# Designing a minibinder for a porin opacity type domain-containing protein

The target is a porin opacity type domain-containing protein from uncultured Sulfurovum sp.

Target sequence: MHKIIISTLLLTSFTLAGPSYSFFGVQTSYLDYNHVSSPSLGLKYGVQQGMWRTTLNLDYAKSSNDTLTSFIIQADKGILQSAMKDSPFKPYVGFSLGMLQHDNSGTDKGYGIGLNTGVSYLLNDAIDLDLGYRYLSTSKMNNIKSLNSLNLSLHYFY

Starting minibinder: ERRKYLKLFWMDENDPEVKEFIKEYKKEYPKNYIGAGQLLAMVIKAIITGDEDAFLEVIKLLL

Folding the sequences together gives this model.
């Protein structure tokens, strides 16, 4: 027997105010974990609606003997609306939840939860440039306790 | 086109101009777009359950 709560929540989500905009994005990041700095590349899919944005992130970082793969969901809320009313800058704060896989001689899998903040800049009617920072605290991982990332993305809205 | 409404992101929903643009948007683009809350709920379900089919449902919404 499936839980009715999940189905009801999905149906009621369609009642959120404001236009809904889907986007695809590419992301490059600078990661810092276990005192290792590593560049990362990622793909993004998200939905922007009203003052909220939900984003899926799939990121891959590789160095010599170290690989980190992550799948992160990010929920953002727009801030400073009064100050930015006529501005192309769209600042936000949010939180992140994800699954992490770290490969270094062996495989170490776990979860992360954290906070993020950043700003999107509306380049034109279809494209954002996004600069963000995320801090994740990990769970069930032996080799990574936290993850800091500085993320630069382009978002294409369709 | 729908893209002209991207400027409304982070705008005050109580602003009369924003309310008017939202009305026009809903007339031109009926509710066949996924909402931000729906996406959040689906992905959280997929992560918590670990169900491959739940992840596939999220991916199908991209198409």
């Amino acid at each position: 027997m499936h839980k009715i709560i999940i189905s009801t929540l999905l149906l009621t989500s369609f009642t959120l105010a404001g236009p809904s905009y889907s986007f695809f994005g590419v992301q490059t990041s600078y990661l810092d974990y276990n005192h290792v700095s590593s560049p990362s590349l990622g793909l993004k899919y998200g939905v922007q609606q009203g003052m909220w944005r939900t984003t899926l992130n799939l990121d891959y970082a590789k160095s010599s003997n170290d690989t980190l793969t992550s799948f992160i969901i990010q929920a953002d809320k727009g801030i400073l609306q009064s100050a930015m009313k006529d501005s192309p800058f769209k600042p936000y704060v949010g939180f992140s939840l994800g699954m992490l896989q770290h490969d270094n001689s062996g495989t170490d899998k776990g979860y992360g939860i954290g906070l993020n903040t950043g700003v999107s800049y509306l380049l034109n009617d279809a494209i954002d440039l996004d600069l963000g920072y995320r801090y994740l605290s990990t769970s069930k991982m032996n080799n990574i306790k936290s993850l800091n990332s500085l993320n630069l993305s382009l978002h294409y809205f369709y | 086109e729908r893209r002209k409404y991207l400027k409304l992101f982070w705008m005050d929903e109580n602003d009369p101009e924003v309310k008017e643009f939202i009305k026009e948007y809903k007339k031109e683009y009926p509710k066949n777009y996924i909402g931000a809350g729906q996406l959040l709920a689906m992905v959280i379900k997929a992560i918590i359950t670990g169900d491959e089919d739940a992840f596939l449902e999220v991916i199908k919404l991209l198409l």

All structures, and every verdict on whether binding rises, falls or holds, are computed rather than measured.

## Binder helices and their connecting loops

Problem: The starting design, the current lead, has no reliably modelled position on the target, so its contacts are unknown. What do the binder swaps Y25F (helix 2), K31F (a loop) and L62Y (helix 4) do?

Solution: Predicted binding is reduced. The variant cannot be placed reliably either, so no contacts explain the result.

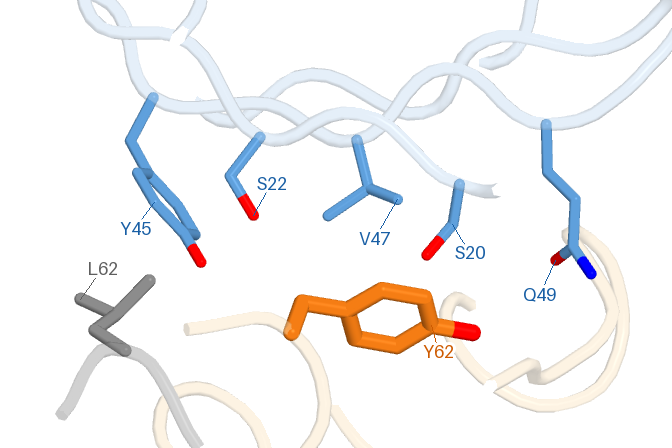
L62Y near target S22, Y45 and V47, with the old binder overlaid on the new pose; close-ups show old side chains in gray, new ones in orange and target residues in blue. Only one of the repeated predictions is pictured each time, with dashes for its possible hydrogen bonds; only those that persist from model to model count as bonds in the text.

Problem: How does the starting design fare with E13A in the loop after helix 1, plus A36Y and M42L in helix 3?

Solution: The trio is predicted to impair binding. It removes a charge and adds an aromatic ring, but the binder's position stays uncertain.

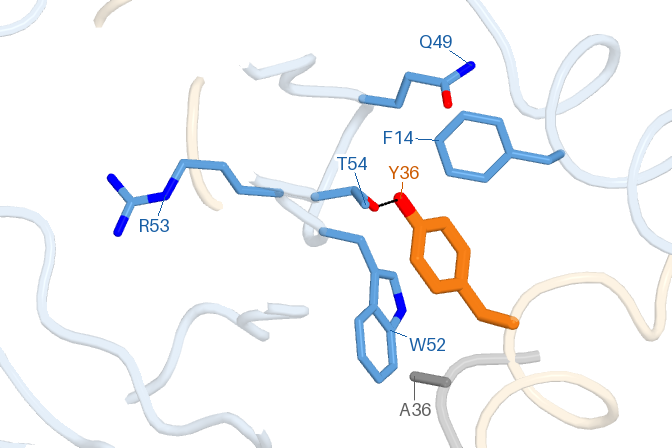
A36Y near target Q49, W52 and R53, with the old binder overlaid.

Problem: L39S and K45N put small polar groups on helix 3, and L62I moves a side-chain branch on helix 4. What follows?

Solution: Predicted binding is again reduced. Without a trustworthy complex, no single swap can be blamed.

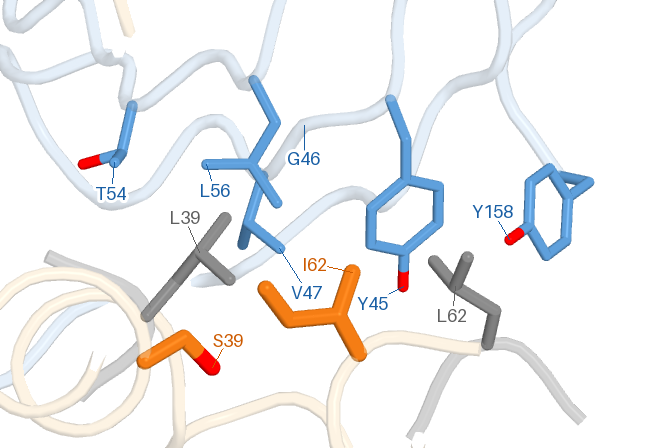
L39S and L62I near target Y45, V47 and L56.

Problem: What happens when F55L alone trades a ring on helix 4 for a smaller aliphatic side chain?

Solution: It is predicted to impair binding. Phenylalanine seems preferable here, though the unsettled model cannot say why.

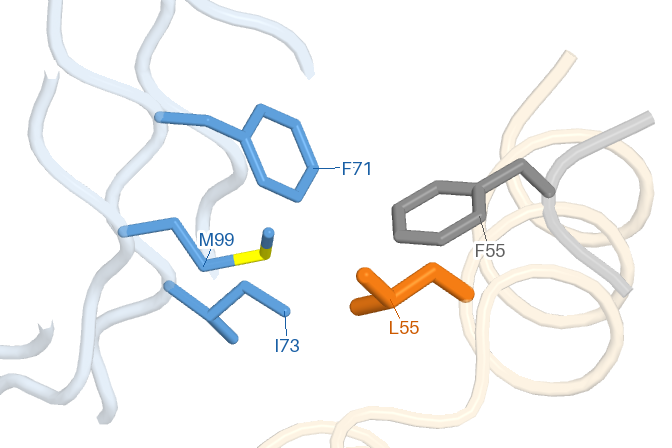
F55L near target F71, I73 and M99.

Problem: L6A trims helix 1, while A36P and V43A alter helix 3. How does this variant compare?

Solution: Predicted binding is reduced, with no dependable contacts to interpret. The starting design remains the current lead.

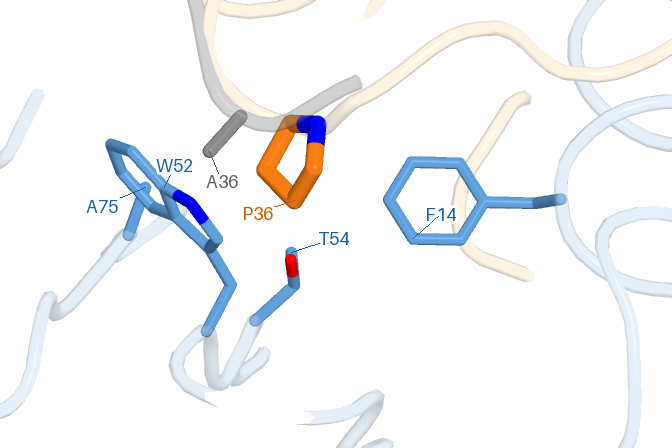
A36P near target F14, W52 and T54, with the old binder overlaid.

Problem: F9M and E13H change the loop after helix 1, and L62A shortens a side chain on helix 4. What is the effect?

Solution: Predicted binding is greatly improved, and the binder now has a well-defined position. Its M9 rests against target Q48 and F157, H13 grazes target G18 and G50, and A62 meets target Y45. Flexible methionine and small alanine may fit where their predecessors did not, but the credit is shared. All three swaps enter the current lead.

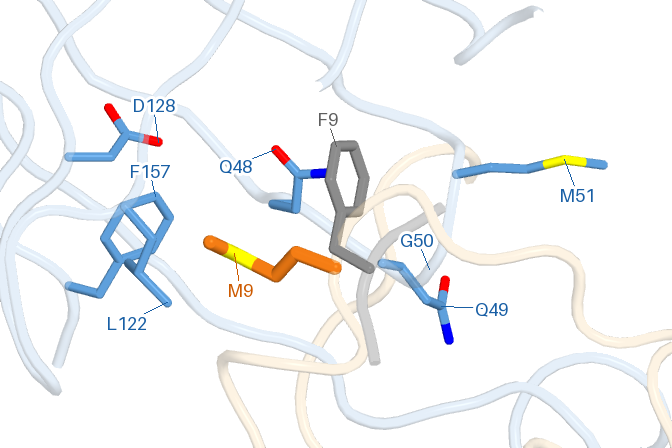
F9M near target Q48, L122 and F157.

## Helix 1, the following loop and the start of helix 3

Problem: Binder R3 lies against target A126 and hydrogen-bonds to Y156 and the F157 backbone. Binder M11 skims target M51, Q81 and K85. Binder A36 nestles against target V47, W52 and R53, its backbone hydrogen-bonding to Q49 and T54. What do R3H, M11R and A36Q do?

Solution: Predicted binding is sharply reduced, and the placement becomes unreliable. Glutamine may crowd the space around position 36, or R11 may be repelled by target K85.

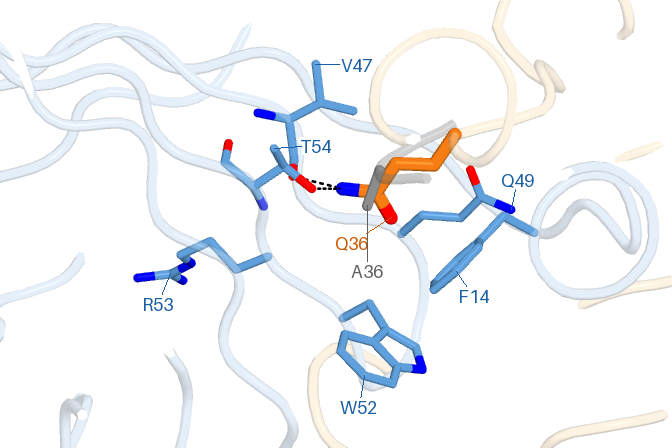
A36Q near target V47, Q49, W52 and R53.

Problem: Binder Y5 brushes target P19 and Y21, binder D12 leans on target Q81, and binder G35 lightly meets target S20, V47 and Q49. How do Y5D, D12S and G35M fare?

Solution: They are predicted to impair binding severely, leaving no settled complex. Glycine just before helix 3 may allow a turn or close approach that methionine cannot, though the other swaps could also matter.

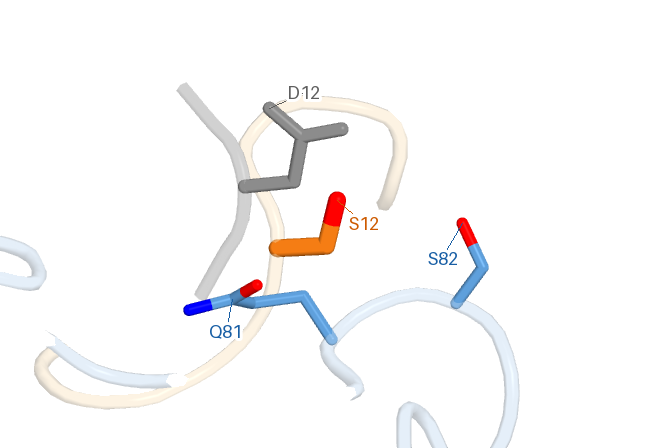
D12S near target Q81 and S82, with the variant overlaid on the earlier pose.

Problem: Binder R2 lies along target Y21, hydrogen-bonding to it through its own backbone and also to the backbone of target S20. Binder M11 skims target M51, Q81 and K85, and I22 on helix 2 grazes target A17, G18 and P19. What about R2K, M11L and I22E?

Solution: Predicted binding is much reduced, and the binder loses its defined position. Lysine keeps the charge but lacks arginine's broad hydrogen-bonding group, while glutamate may suit the nonpolar target loop poorly.

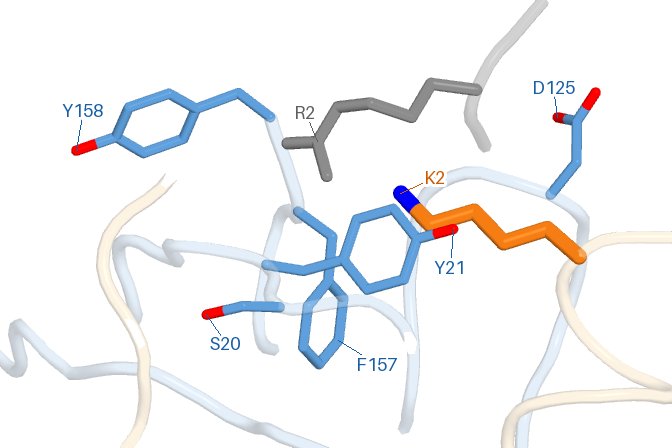
R2K near target S20, Y21 and Y158, with the variant overlaid on the earlier pose.

Problem: Binder H13 makes only glancing contact with target G18 and G50. What does H13P do?

Solution: This single swap is predicted to improve binding greatly. P13 settles against target M51, a good nonpolar partner for its ring, and may also stiffen the binder's loop in a useful shape. It joins the current lead.

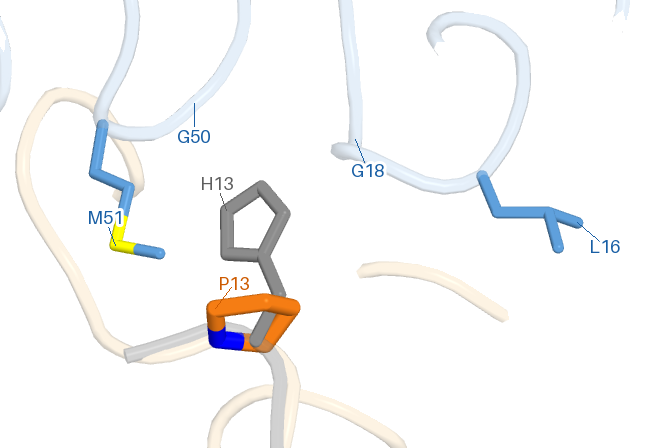
H13P near target G18, G50 and M51.

Problem: Binder R3 still contacts target A126, Y156 and F157. Binder K4 just reaches target D125, and Q38 on helix 3 has no lasting target partner. What comes of R3Q, K4L and Q38I?

Solution: Predicted binding is strongly reduced, with no reliable placement. Removing two positive charges near acidic target D125 might contribute, but the cause is unresolved.

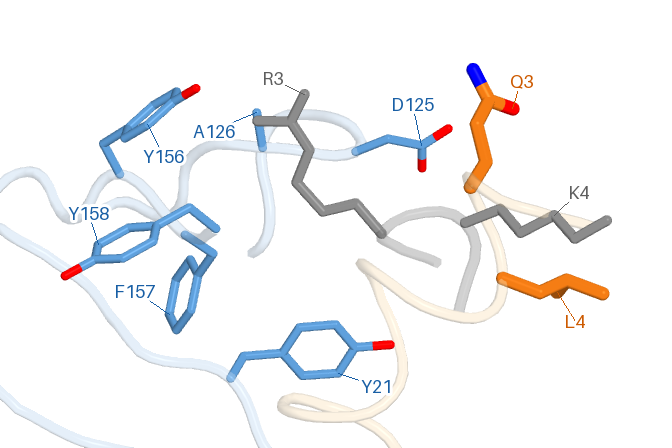
R3Q and K4L near target D125, A126 and Y156, with the variant overlaid on the earlier pose.

## The target's strands and the binder residues facing them

Problem: Binder R3 hydrogen-bonds to target Y156 and F157, binder A36 sits against target V47, W52 and R53, and L40 on helix 3 touches only target T54. How do R3G, A36P and L40F perform?

Solution: Predicted binding is improved, and all three are carried forward. F40 reaches target I73, A75 and F95 as well as T54. P36 adds close contact with target Q49, giving up the backbone hydrogen bond to it but keeping the one to T54. G3 merely brushes target Y21 and D125, so the arginine's hydrogen bonds are dispensable in this combination. Binder M9 also shifts from target F157 toward P19 and Y21.

An aromatic ring covering a hydrophobic patch is a plausible source of the gain, and proline often suits the start of a helix. Neither is isolated, and A36P also appeared in an earlier losing variant.

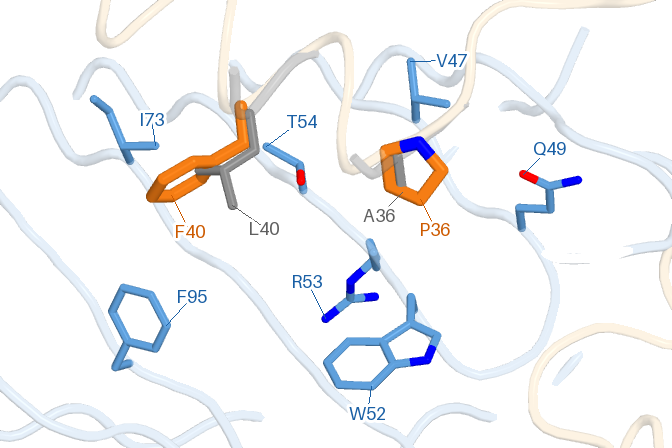
A36P and L40F near target W52, T54, I73 and F95.

Problem: Binder M9 contacts target P19, Y21 and Q48, binder V43 rests on target L56 and I73, and binder A62 meets target Y45. What do M9Q, V43A and A62L do?

Solution: They are predicted to impair binding heavily, and the complex becomes uncertain. Alanine probably covers less of the hydrophobic strand surface, glutamine is more polar than methionine, and leucine may crowd target Y45.

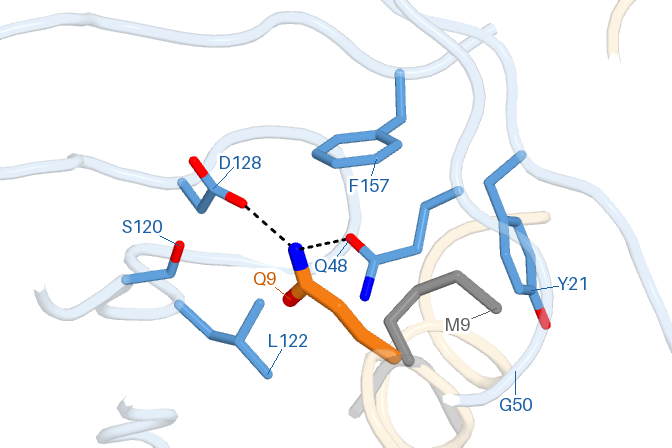
M9Q near target Y21, Q48 and F157.

Problem: M9Q now comes with N32P, at a loop position without steady target contact, and I47F, where helix 3 grazes target F71. What is the result?

Solution: Predicted binding is far lower, although the binder keeps a defined position. Q9 hydrogen-bonds to target Q48 and D128 but leaves P19 and Y21. F47 lies against target F71 and M99, and P32 finds no partner. Binder R2 loses its hold on target Y21 and Y158, while binder Y5 takes up Y21. The new contacts apparently fail to repay this rearrangement.

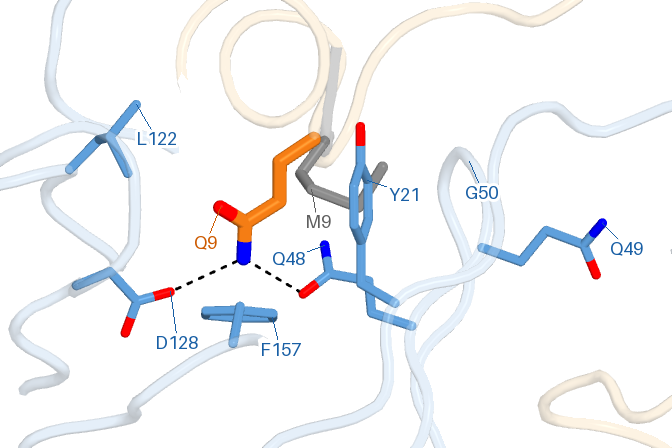
M9Q near target Y21, Q48 and D128.

Problem: Binder L6 is surrounded by target Y21, L122, D125, A126 and F157. Binder G35 skims target S20, V47 and Q49, and binder I44 brushes target I73 and L97. How do L6W, G35F and I44E fare?

Solution: Predicted binding is greatly reduced, and no placement is dependable. Large rings may not fit at positions 6 and 35, and glutamate brings a charge toward hydrophobic residues.

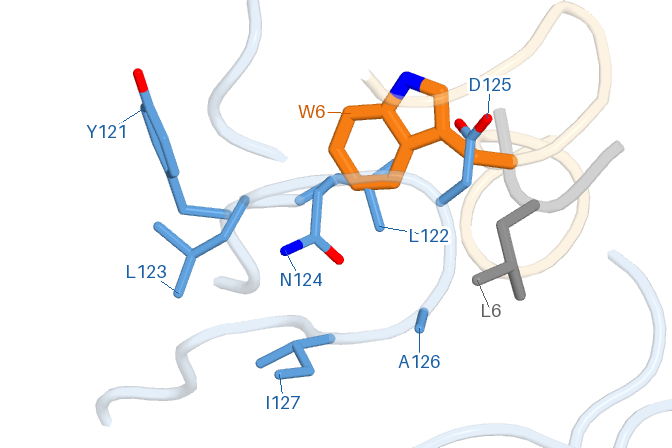
L6W near target L122, D125 and A126, with the variant overlaid on the earlier pose.

Problem: With binder I47 lightly touching target F71, what does I47F do on its own?

Solution: It is predicted to impair binding severely, and the binder's position becomes unclear. The ring may disturb how helix 3 sits. This swap could therefore account for much of the loss when it accompanied M9Q and N32P.

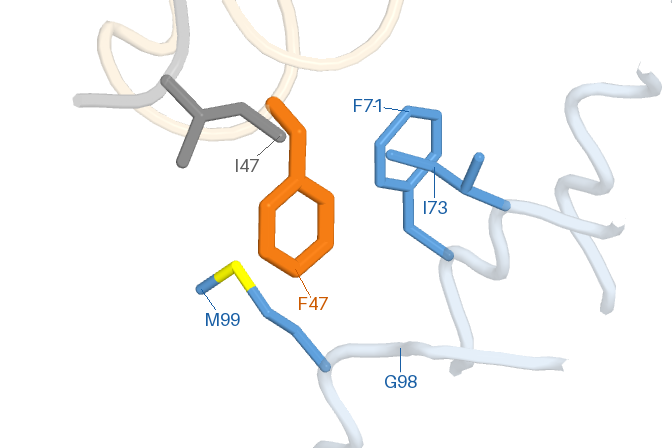
I47F near target F71, I73 and M99.

Problem: Binder P36 contacts target V47, Q49, W52, R53 and T54, and binder F40 covers target T54, I73, A75 and F95. L61 on helix 4 lies against target Y45, with a backbone hydrogen bond to it. What follows from P36Q, F40I and L61K?

Solution: Predicted binding is sharply reduced, and the model no longer settles. Each swap alters a nonpolar contact, so lost shape complementarity is a likely explanation.

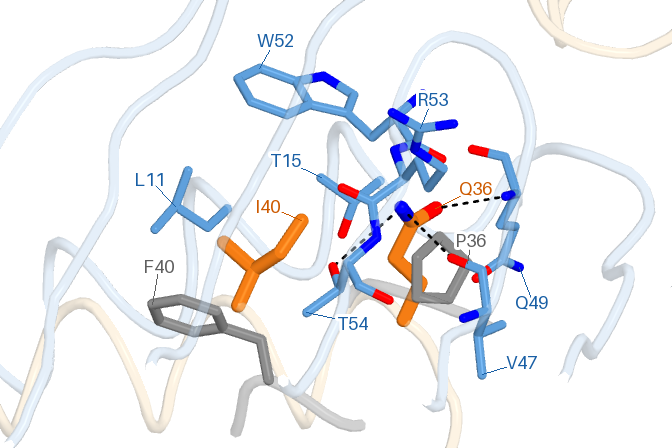
P36Q and F40I near target V47, W52, R53 and T54.

Problem: Binder R2 holds target Y21 and hydrogen-bonds to the backbones of S20 and Y158. Binder Y33, in a loop, grazes target S20, and binder A62 meets target Y45. What do R2K, Y33S and A62M do?

Solution: Predicted binding is much reduced, and the binder shifts. K2 contacts target Y21 and D125 and hydrogen-bonds to the F157 backbone instead, while S33 has no lasting partner. M62 spreads over target Y45, G46 and L56, with a backbone hydrogen bond to S22. Despite some gains elsewhere, binder L6 leaves target Y21 and L122, and binder M9 leaves P19. The longer side chain at 62 may displace the binder, though lysine's altered bonding could too.

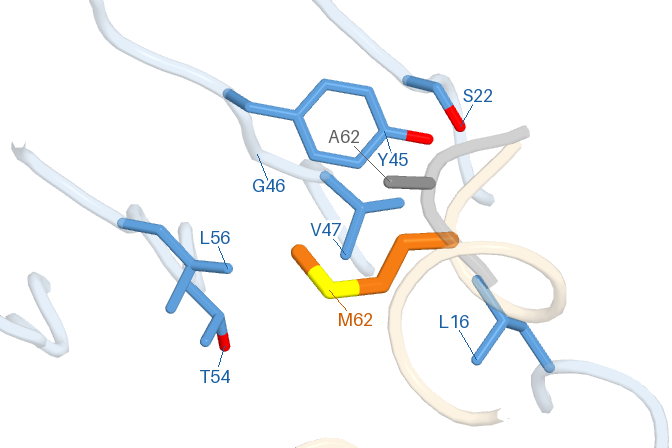
A62M near target S22, Y45 and L56, with the old binder overlaid.

## The interface as a whole

The best design carries R3G, F9M, E13P, A36P, L40F and L62A. Its predicted binding is greatly improved over the start, and its interface is modelled with confidence.

Final sequence: ERGKYLKLMWMDPNDPEVKEFIKEYKKEYPKNYIGPGQLFAMVIKAIITGDEDAFLEVIKLAL

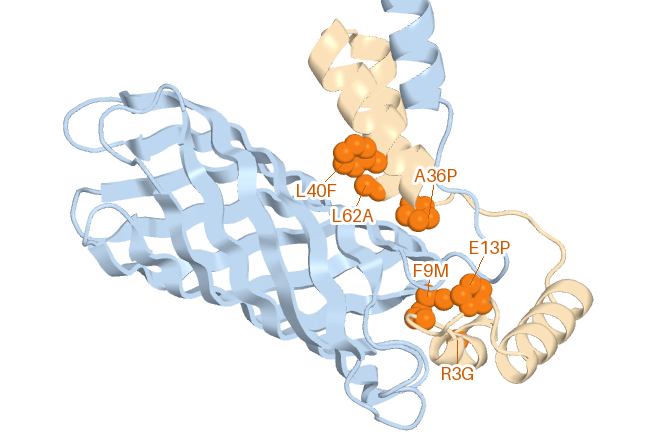
The final complex, with the target in pale blue, the binder in pale orange and side chains that differ from the start as orange spheres.

The predictions favor a largely nonpolar helix 3 against the target's strands: compact P36 beside target V47 and W52, L39 against Y45 and V47, aromatic F40 over I73 and F95, and V43 against L56 and I73. On helix 4, binder L61 and a small A62 meet target Y45.

On helix 1, they favor arginine at 2 for hydrogen bonds to the target backbone, and leucine at 6 among target Y21, L122 and F157. The following loop offers flexible M9 to target P19, Y21 and Q48, and proline at 13 to target M51. Binder W10, never varied, makes broad contact with target residues including R53, Y92 and S120. Acidic binder D15 and E17, also untested, form salt bridges with target K85.

The clearest swaps to avoid are I47F and F55L, each predicted to impair binding alone. Evidence from combined swaps also argues, less firmly, against lysine at 2, glutamine at 9 or 36, alanine at 43, and bulky side chains at 35 or 62. Added contacts appear to help only when the rest of the binder stays well seated.